Engineer: What is the target, and where on it does the binder sit?

Analyst: It is a VOC family protein from Actinomycetes, possibly a single domain. The site is mostly strand, a largely hydrophobic patch with an aspartate in an adjoining loop. Every structure and binding effect here is computed, with nothing measured.

Engineer: The target sequence is: MIPFDTPDPRRLARWWADRLGAEVVLDADGFFCILAVPGWSTNLGFQLVESPTAGKNRVHLDLGWDEGQEREQGVAAWVDAGAEHLGQRGEADFHWDTFADPDGNQFCISSAH

The starting binder, a nanobody, is: QVQLQESGGGLVQAGGSLRLSCAASGNTESLYVMGWYRQAPGKEREFVAAIKDDENTRYADSVKGRFTISRDNAKNTVYLQMNSLKPEDTAVYYCASLNRLYWGQGTQVTVSS

Structure prediction before any mutation:
Amino acid sequence: MIPFDTPDPRRLARWWADRLGAEVVLDADGFFCILAVPGWSTNLGFQLVESPTAGKNRVHLDLGWDEGQEREQGVAAWVDAGAEHLGQRGEADFHWDTFADPDGNQFCISSAH
Amino acid sequence: QVQLQESGGGLVQAGGSLRLSCAASGNTESLYVMGWYRQAPGKEREFVAAIKDDENTRYADSVKGRFTISRDNAKNTVYLQMNSLKPEDTAVYYCASLNRLYWGQGTQVTVSS
Repeated sequence: MIPFDTPDPRRLARWWADRLGAEVVLDADGFFCILAVPGWSTNLGFQLVESPTAGKNRVHLDLGWDEGQEREQGVAAWVDAGAEHLGQRGEADFHWDTFADPDGNQFCISSAH
Repeated sequence: QVQLQESGGGLVQAGGSLRLSCAASGNTESLYVMGWYRQAPGKEREFVAAIKDDENTRYADSVKGRFTISRDNAKNTVYLQMNSLKPEDTAVYYCASLNRLYWGQGTQVTVSS
């Protein structure tokens, strides 16, 4: 499992569930939530922490665009859902976009190789 | 895998007390969040209490002030002290490792009026 520290496990777990097409498989009264993502071999966890450590996260998810998703439409969809788009990065044949989730956790989305 | 064994259930009169125990054995690494759920006949399983490895706790509103969760990490054991028991507390009580999604077999608690 990959746990997130968050002041609001239910809110963050639901946001990621919507983004990943996933289900919340455990909710311990908002104290701890577990998200099961289709096709993943590990779950995301969301544990209640009133004051999470500030600053850039030292580990982040590296996700892929959905099959057939055009990048610009995908970026707009994630921003409309409440992600912050931090920019595009990469070389001529490998690009990714960096985002922040509603808690400010940074993550990347790239094309599959 | 981890194995969870509950004990301490039984029949008690309203206003009485019981102490449930949950002994963890096997692969007991990474039991960060332990908890208790309960299920009454014809109802869905509901959250009762949880405890993290830093001893932070959460209680369902229906048990606050009456139930106390604790843990002894040296014994890999979690406890639920249940005081001022009510007929509404009648259920099968399940110990769980919430972060590992393992469940015990359950122990019956019956509160008579």

Numbering runs sequentially along each chain, without an antibody scheme. How do they meet?

Analyst: The binder's Val33 in CDR1 rests on target Phe32, and its framework Phe47 on Ala28 and Asp29. In CDR2, Ala50, Lys52 and Arg58 surround target Phe31, with Lys52 also hydrogen-bonding to the Leu48 backbone and Arg58 to Asp29. In CDR3, Leu98, Asn99 and Leu101 cover target Leu26, Phe32 and Ile34.

Engineer: Replacements are always made in the binder's best design so far, the template. What about arginine in place of Tyr59, which grazes target Asp29, and methionine in place of Leu98, which lies on Leu26?

Analyst: The mutant ranks about the same, so the template stays. Met98 adds target Ala28, while Arg59 remains peripheral. Methionine probably preserves leucine's hydrophobic role.

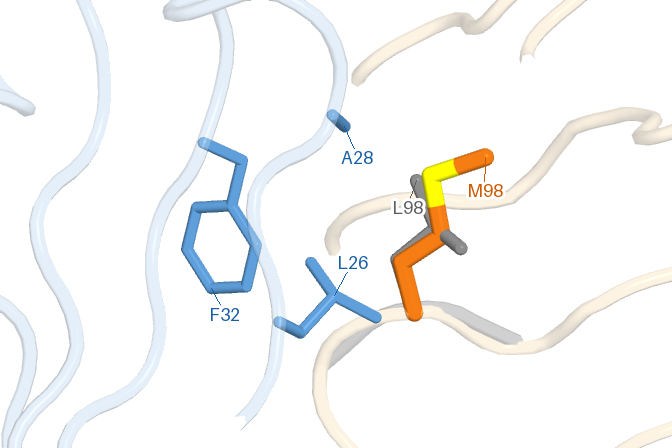
Methionine in place of Leu98 near target Leu26, Ala28 and Phe32, with the old side chain gray, the new orange and the target blue. In every panel, a dashed line is a polar contact in that particular model; the discussion ignores those that don't recur across predictions.

Engineer: Take valine in place of Ala50, which sits against target Phe31, and aspartate in place of Asn56, which skims it.

Analyst: That is predicted to bind far worse, with no reliable placement. Valine may crowd the ring, or the added negative charge may be unwelcome.

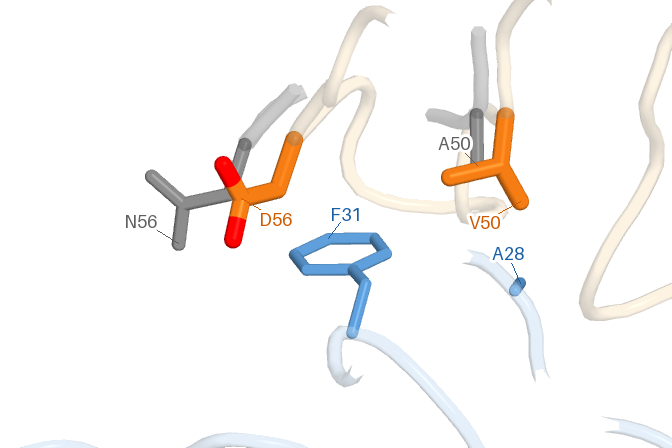
Valine at 50 and aspartate at 56, with target Ala28 and Phe31.

Engineer: Arg58 salt-bridges target Asp29, hydrogen-bonds to its backbone and leans on Phe31, while Leu101 covers Leu26 and Ile34. What about lysine in place of Arg58 and glutamine in place of Leu101?

Analyst: The mutant ranks worse, and its pose is uncertain. Lysine keeps the charge but may miss arginine's hydrogen-bond geometry, and glutamine puts a polar group against hydrocarbon.

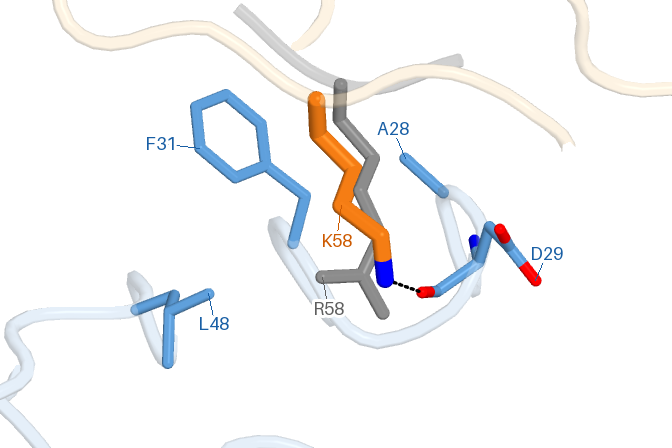
Lysine at 58, with target Asp29 and Phe31.

Engineer: And threonine in place of both Val33 and Leu98, which touch target Phe32 and Leu26 respectively?

Analyst: Predicted affinity is far lower, and no dependable complex emerges. Both replacements bring hydroxyls to hydrophobic contacts, which probably suits the patch poorly.

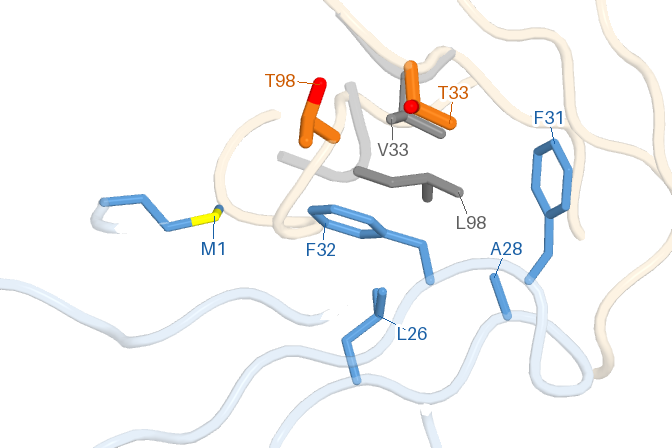
Threonines at 33 and 98, overlaid on the template pose near target Leu26 and Phe32.

Engineer: Consider tryptophan in place of Arg58, the partner of target Asp29, and glycine in place of Asn99, which lies against Phe32.

Analyst: The pair is expected to hurt badly, and the binder's position is unresolved. Tryptophan may be too bulky, while glycine removes a contacting side chain and could loosen CDR3.

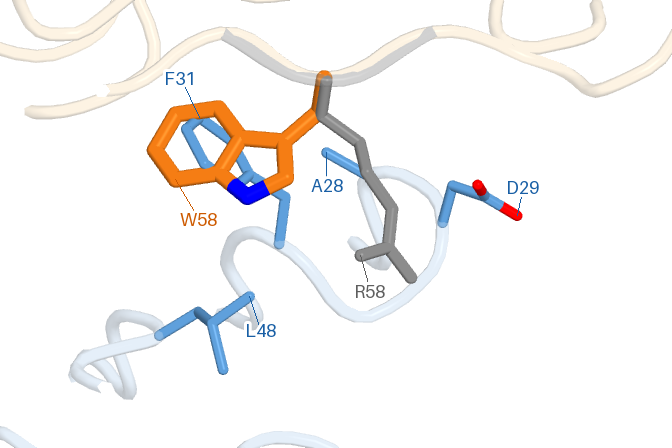
Tryptophan at 58, overlaid on the template pose near target Asp29 and Phe31.

Engineer: What of threonine in place of Asn56, at the edge of target Phe31, and leucine in place of Arg58, beside Asp29?

Analyst: By the model, this mutant is far less likely to bind and has no convincing pose. Leucine's side chain cannot hydrogen-bond to the aspartate, a plausible cause, though threonine may contribute.

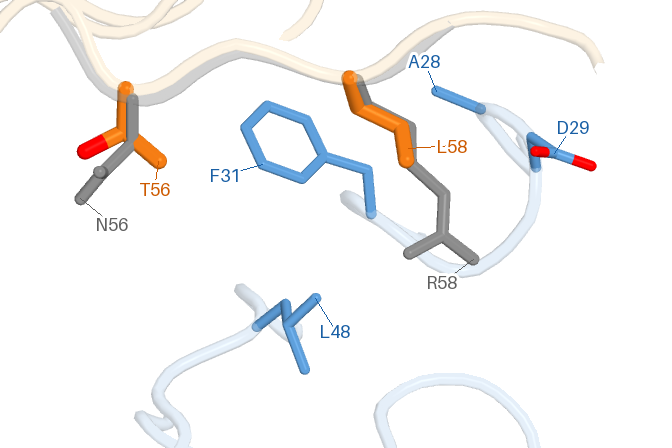
Threonine at 56 and leucine at 58, overlaid on the template pose near target Asp29 and Phe31.

Engineer: Suppose we have glycine in place of Asn99, next to target Phe32, and isoleucine in place of Leu101, over Leu26 and Ile34.

Analyst: It ranks far worse, without a trustworthy arrangement. Both mutants with Gly99 fare poorly, which casts suspicion on it, but isoleucine's branching near the backbone could also fit badly.

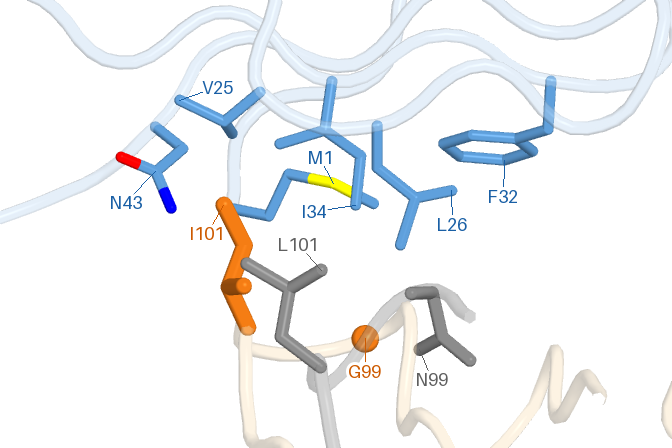
Glycine at 99 and isoleucine at 101, with target Leu26, Phe32 and Ile34.

Engineer: How about phenylalanine in place of Ala50, against target Phe31, and tyrosine in place of Arg58, which holds Asp29?

Analyst: The mutant is predicted to bind much worse and cannot be placed with confidence. The added rings may overfill the space around target Phe31, and the salt bridge is no longer possible.

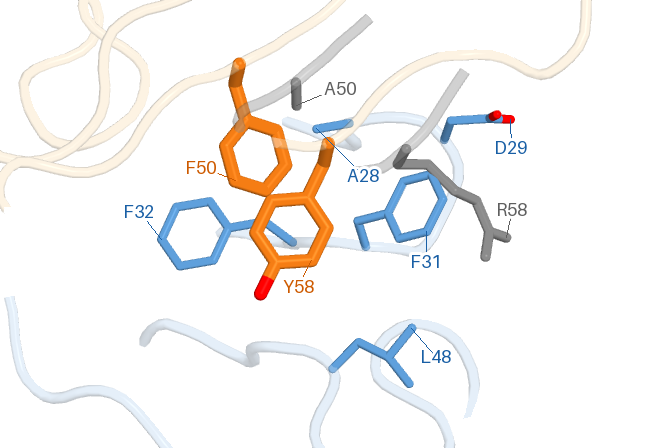
Phenylalanine at 50 and tyrosine at 58, with target Asp29 and Phe31.

Engineer: Now take histidine in place of Arg58, on target Asp29 and Phe31, and methionine in place of Leu101, on Leu26 and Ile34.

Analyst: This ranks better and becomes the template. His58 hydrogen-bonds to target Asp29 through both its side chain and backbone, and still meets Phe31, so the salt bridge appears dispensable. Met101 extends to target Val25, and binder Trp103 takes over from Leu98 on Leu26. A compact polar ring and a flexible hydrophobic chain both seem suitable, though the credit cannot be divided.

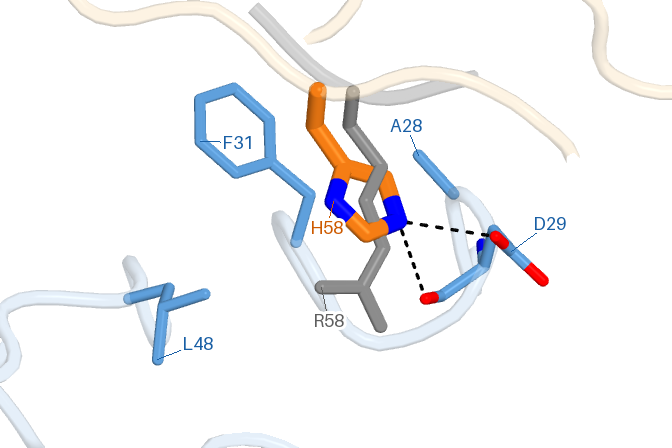
Histidine at 58, with target Asp29 and Phe31.

Engineer: In this template, binder Tyr32 touches target Phe32, and Asn99 touches Met1 and Phe32. What about phenylalanine in place of Tyr32 and leucine in place of Asn99?

Analyst: Predicted affinity is lower. The new ring only brushes target Phe32 and Gln47, and Leu99 keeps just Met1. Binder Lys52 shifts its hydrogen bond from target Leu48 to Gln47, and Leu98 regains Leu26. Extra hydrophobicity apparently does little good when it misses the surface.

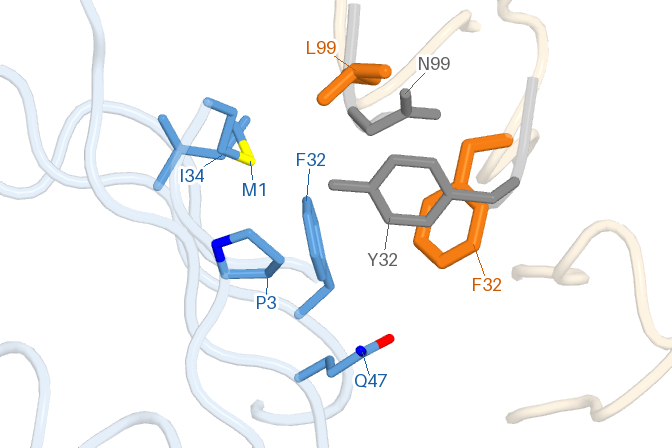
Phenylalanine at 32 and leucine at 99, with target Met1, Phe32 and Gln47.

Engineer: What happens with arginine in place of Val33, on target Phe32, and phenylalanine in place of Asn56, barely reaching Phe31?

Analyst: The mutant is predicted to bind better and is the new template. Arg33 keeps target Phe32 and hydrogen-bonds to Gln47, while Phe56 stays marginal. Binder Lys52 trades its Leu48 bond for contact with Gln47, and Tyr32 and Asn99 leave target Phe32. Arginine plausibly helps by offering a long stem for the ring and a polar tip for the amide.

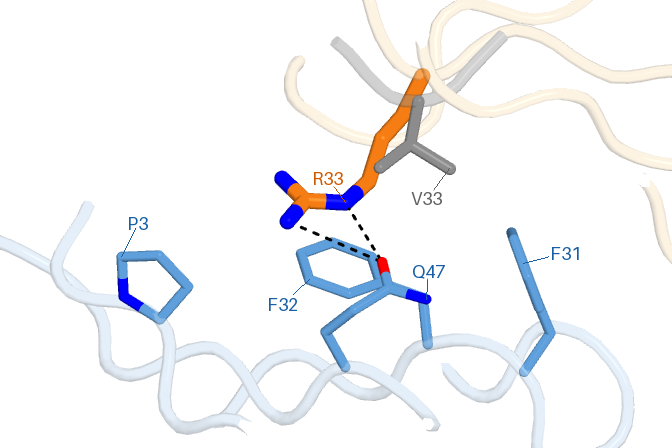
Arginine at 33, with target Phe32 and Gln47.

Engineer: And glycine in place of Ala50, resting on target Phe31, with leucine in place of Tyr59, just skirting Asp29?

Analyst: These are expected to help, and both enter the template. Neither new residue touches much. However, binder Phe56 now settles on target Phe31 and Leu48, and Leu98 reaches Phe31 as Lys52 leaves it. Removing the methyl may let the neighbors close in, although Leu59 could contribute.

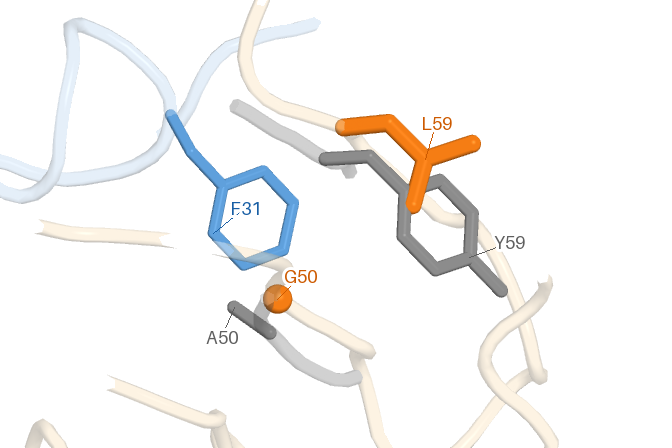
Glycine at 50 and leucine at 59, with target Phe31.

Engineer: Consider isoleucine in place of binder Leu31, which has no lasting contact, and asparagine in place of Lys52, which lies along target Gln47.

Analyst: The ranking is essentially unchanged, and the template stays. Ile31 makes no stable contact either, and Asn52 only grazes target Phe31 and Gln47. The lysine's contact seems to matter little here.

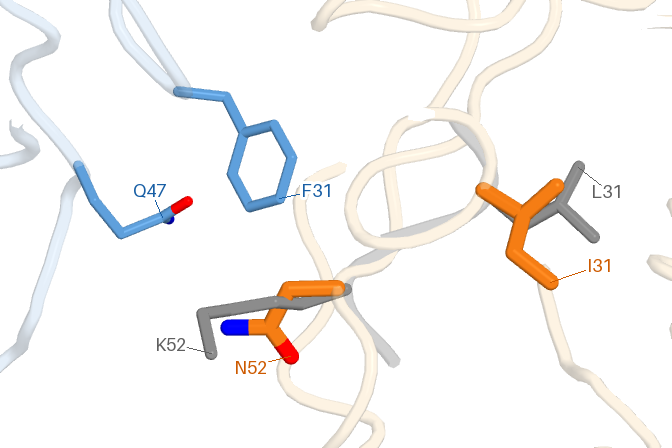
Isoleucine at 31 and asparagine at 52, with target Phe31 and Gln47.

Engineer: Arg33 engages target Phe32 and Gln47, and Leu98 now touches Ala28 and Phe31. What about tyrosine in place of Arg33 and proline in place of Leu98?

Analyst: That mutant is far less likely to bind, by the model, and its placement is unreliable. Tyrosine may not reproduce arginine's flexible reach, and proline could distort CDR3.

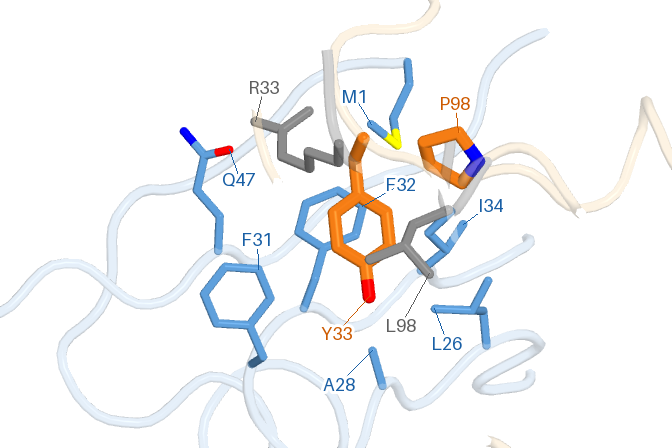
Tyrosine at 33 and proline at 98, with target Phe31, Phe32 and Gln47.

Engineer: What of asparagine in place of Phe56, on target Phe31 and Leu48, and leucine in place of Met101, across Val25, Leu26 and Ile34?

Analyst: It ranks far worse. Asn56 hardly meets target Phe31, and Leu101 keeps only Leu26, though binder Lys52 returns to Phe31. Both reversions shrink hydrophobic coverage, which probably explains the drop.

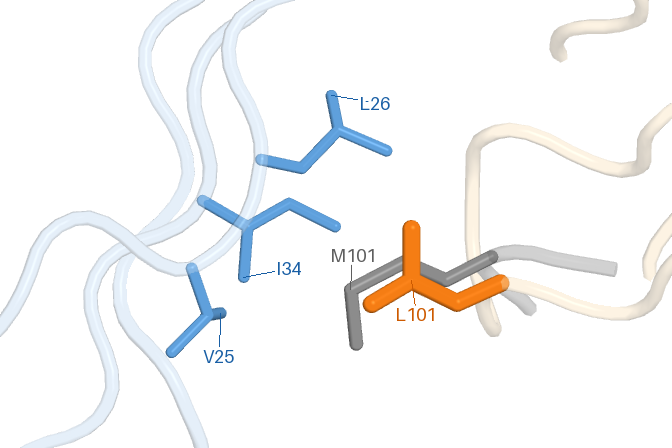
Leucine at 101, with target Val25, Leu26 and Ile34.

Engineer: Take valine in place of Arg33, which hydrogen-bonds to target Gln47, and asparagine in place of Lys52, which also touches it.

Analyst: The mutant is predicted to bind worse. Val33 touches target Phe31 and Phe32, and binder Leu98 and Asn99 gain Phe32, but Asn52 is marginal and the arginine's bond is gone. Since Asn52 is tolerated alongside Ile31, losing arginine is the likelier cause.

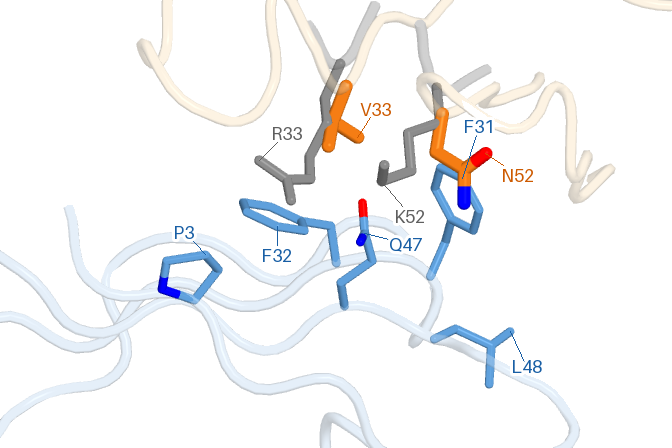
Valine at 33 and asparagine at 52, with target Phe31, Phe32 and Gln47.

Engineer: And leucine in place of His58, which hydrogen-bonds to target Asp29, with tyrosine in place of Leu98, against Ala28 and Phe31?

Analyst: Predicted affinity falls steeply, leaving no credible pose. Leucine again offers the aspartate no polar partner, and tyrosine may be too large for its space.

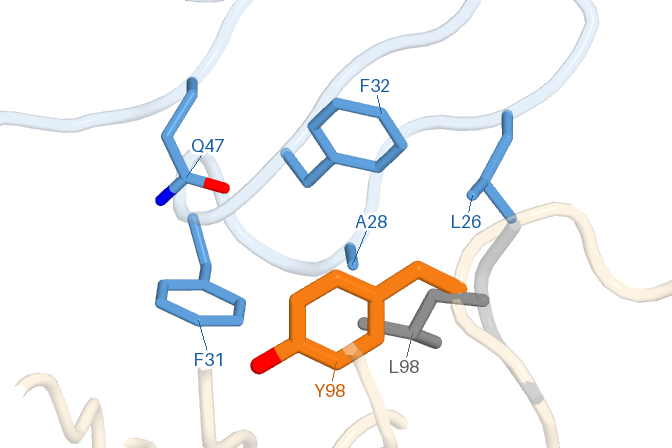
Tyrosine at 98, overlaid on the template pose near target Ala28 and Phe31.

Engineer: How about isoleucine in place of Arg33, on target Phe32 and Gln47, and alanine in place of Gly50, which scarcely touches Phe31?

Analyst: It ranks worse. Ile33 retains only target Phe32, which binder Asn99 also regains. Ala50 and Lys52 meet target Phe31, but Lys52 leaves Gln47 and Phe56 loses Phe31 and Leu48. That fits the idea that a methyl at 50 holds Phe56 off, though losing arginine may matter too.

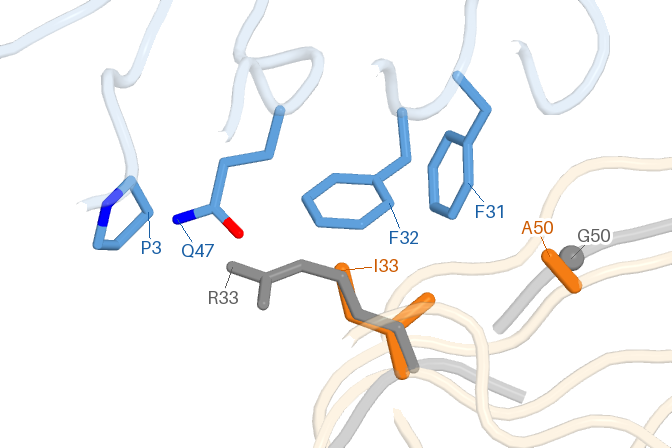
Isoleucine at 33 and alanine at 50, with target Phe31, Phe32 and Gln47.

Engineer: What about asparagine in place of Gly50, at the fringe of target Phe31, and arginine in place of Leu98, on Ala28 and Phe31?

Analyst: They are expected to hurt greatly, and the complex is poorly defined. Both probably force larger, polar groups into a snug hydrophobic region.

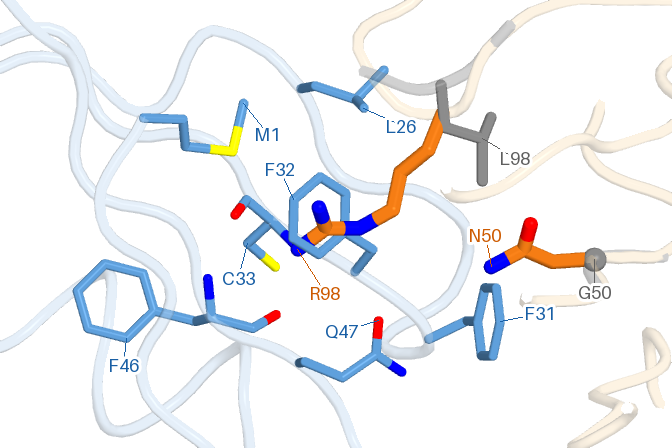
Asparagine at 50 and arginine at 98, overlaid on the template pose near target Phe31 and Phe32.

Engineer: Which design comes out best overall?

Analyst: The template with Arg33, Gly50, Phe56, His58, Leu59 and Met101. It ranks far better than the start, although its predicted interface is only moderately confident. Its sequence is: QVQLQESGGGLVQAGGSLRLSCAASGNTESLYRMGWYRQAPGKEREFVAGIKDDEFTHLADSVKGRFTISRDNAKNTVYLQMNSLKPEDTAVYYCASLNRMYWGQGTQVTVSS

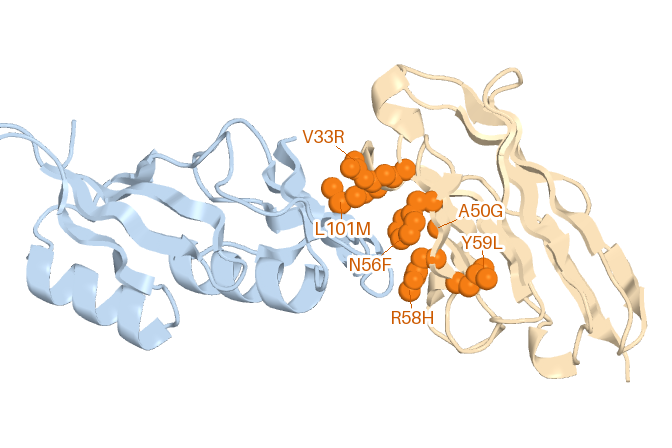
The whole final complex, with the target pale blue, the binder pale orange and side chains that differ from the start as orange spheres.

Engineer: So what does this target want from a binder?

Analyst: The predictions favor hydrophobic coverage with well-placed hydrogen bonds. For coverage, they favor an aromatic ring at 56 on target Phe31 and Leu48, leucine or perhaps methionine at 98 near Ala28, and methionine at 101 across Val25, Leu26 and Ile34. Glycine at 50 seems to make room, and the binder's unvaried Phe47 rests on target Ala28 and Asp29. For hydrogen bonds, they favor arginine at 33, reaching past target Phe32 to Gln47, and histidine at 58 for Asp29. Binder positions 31, 52 and 59 look more permissive.

They disfavor bulk at 50, short side chains at 33, leucine or large rings at 58, polar residues or proline at 98, and glycine at 99. Because replacements come in pairs, each single-position preference remains an inference.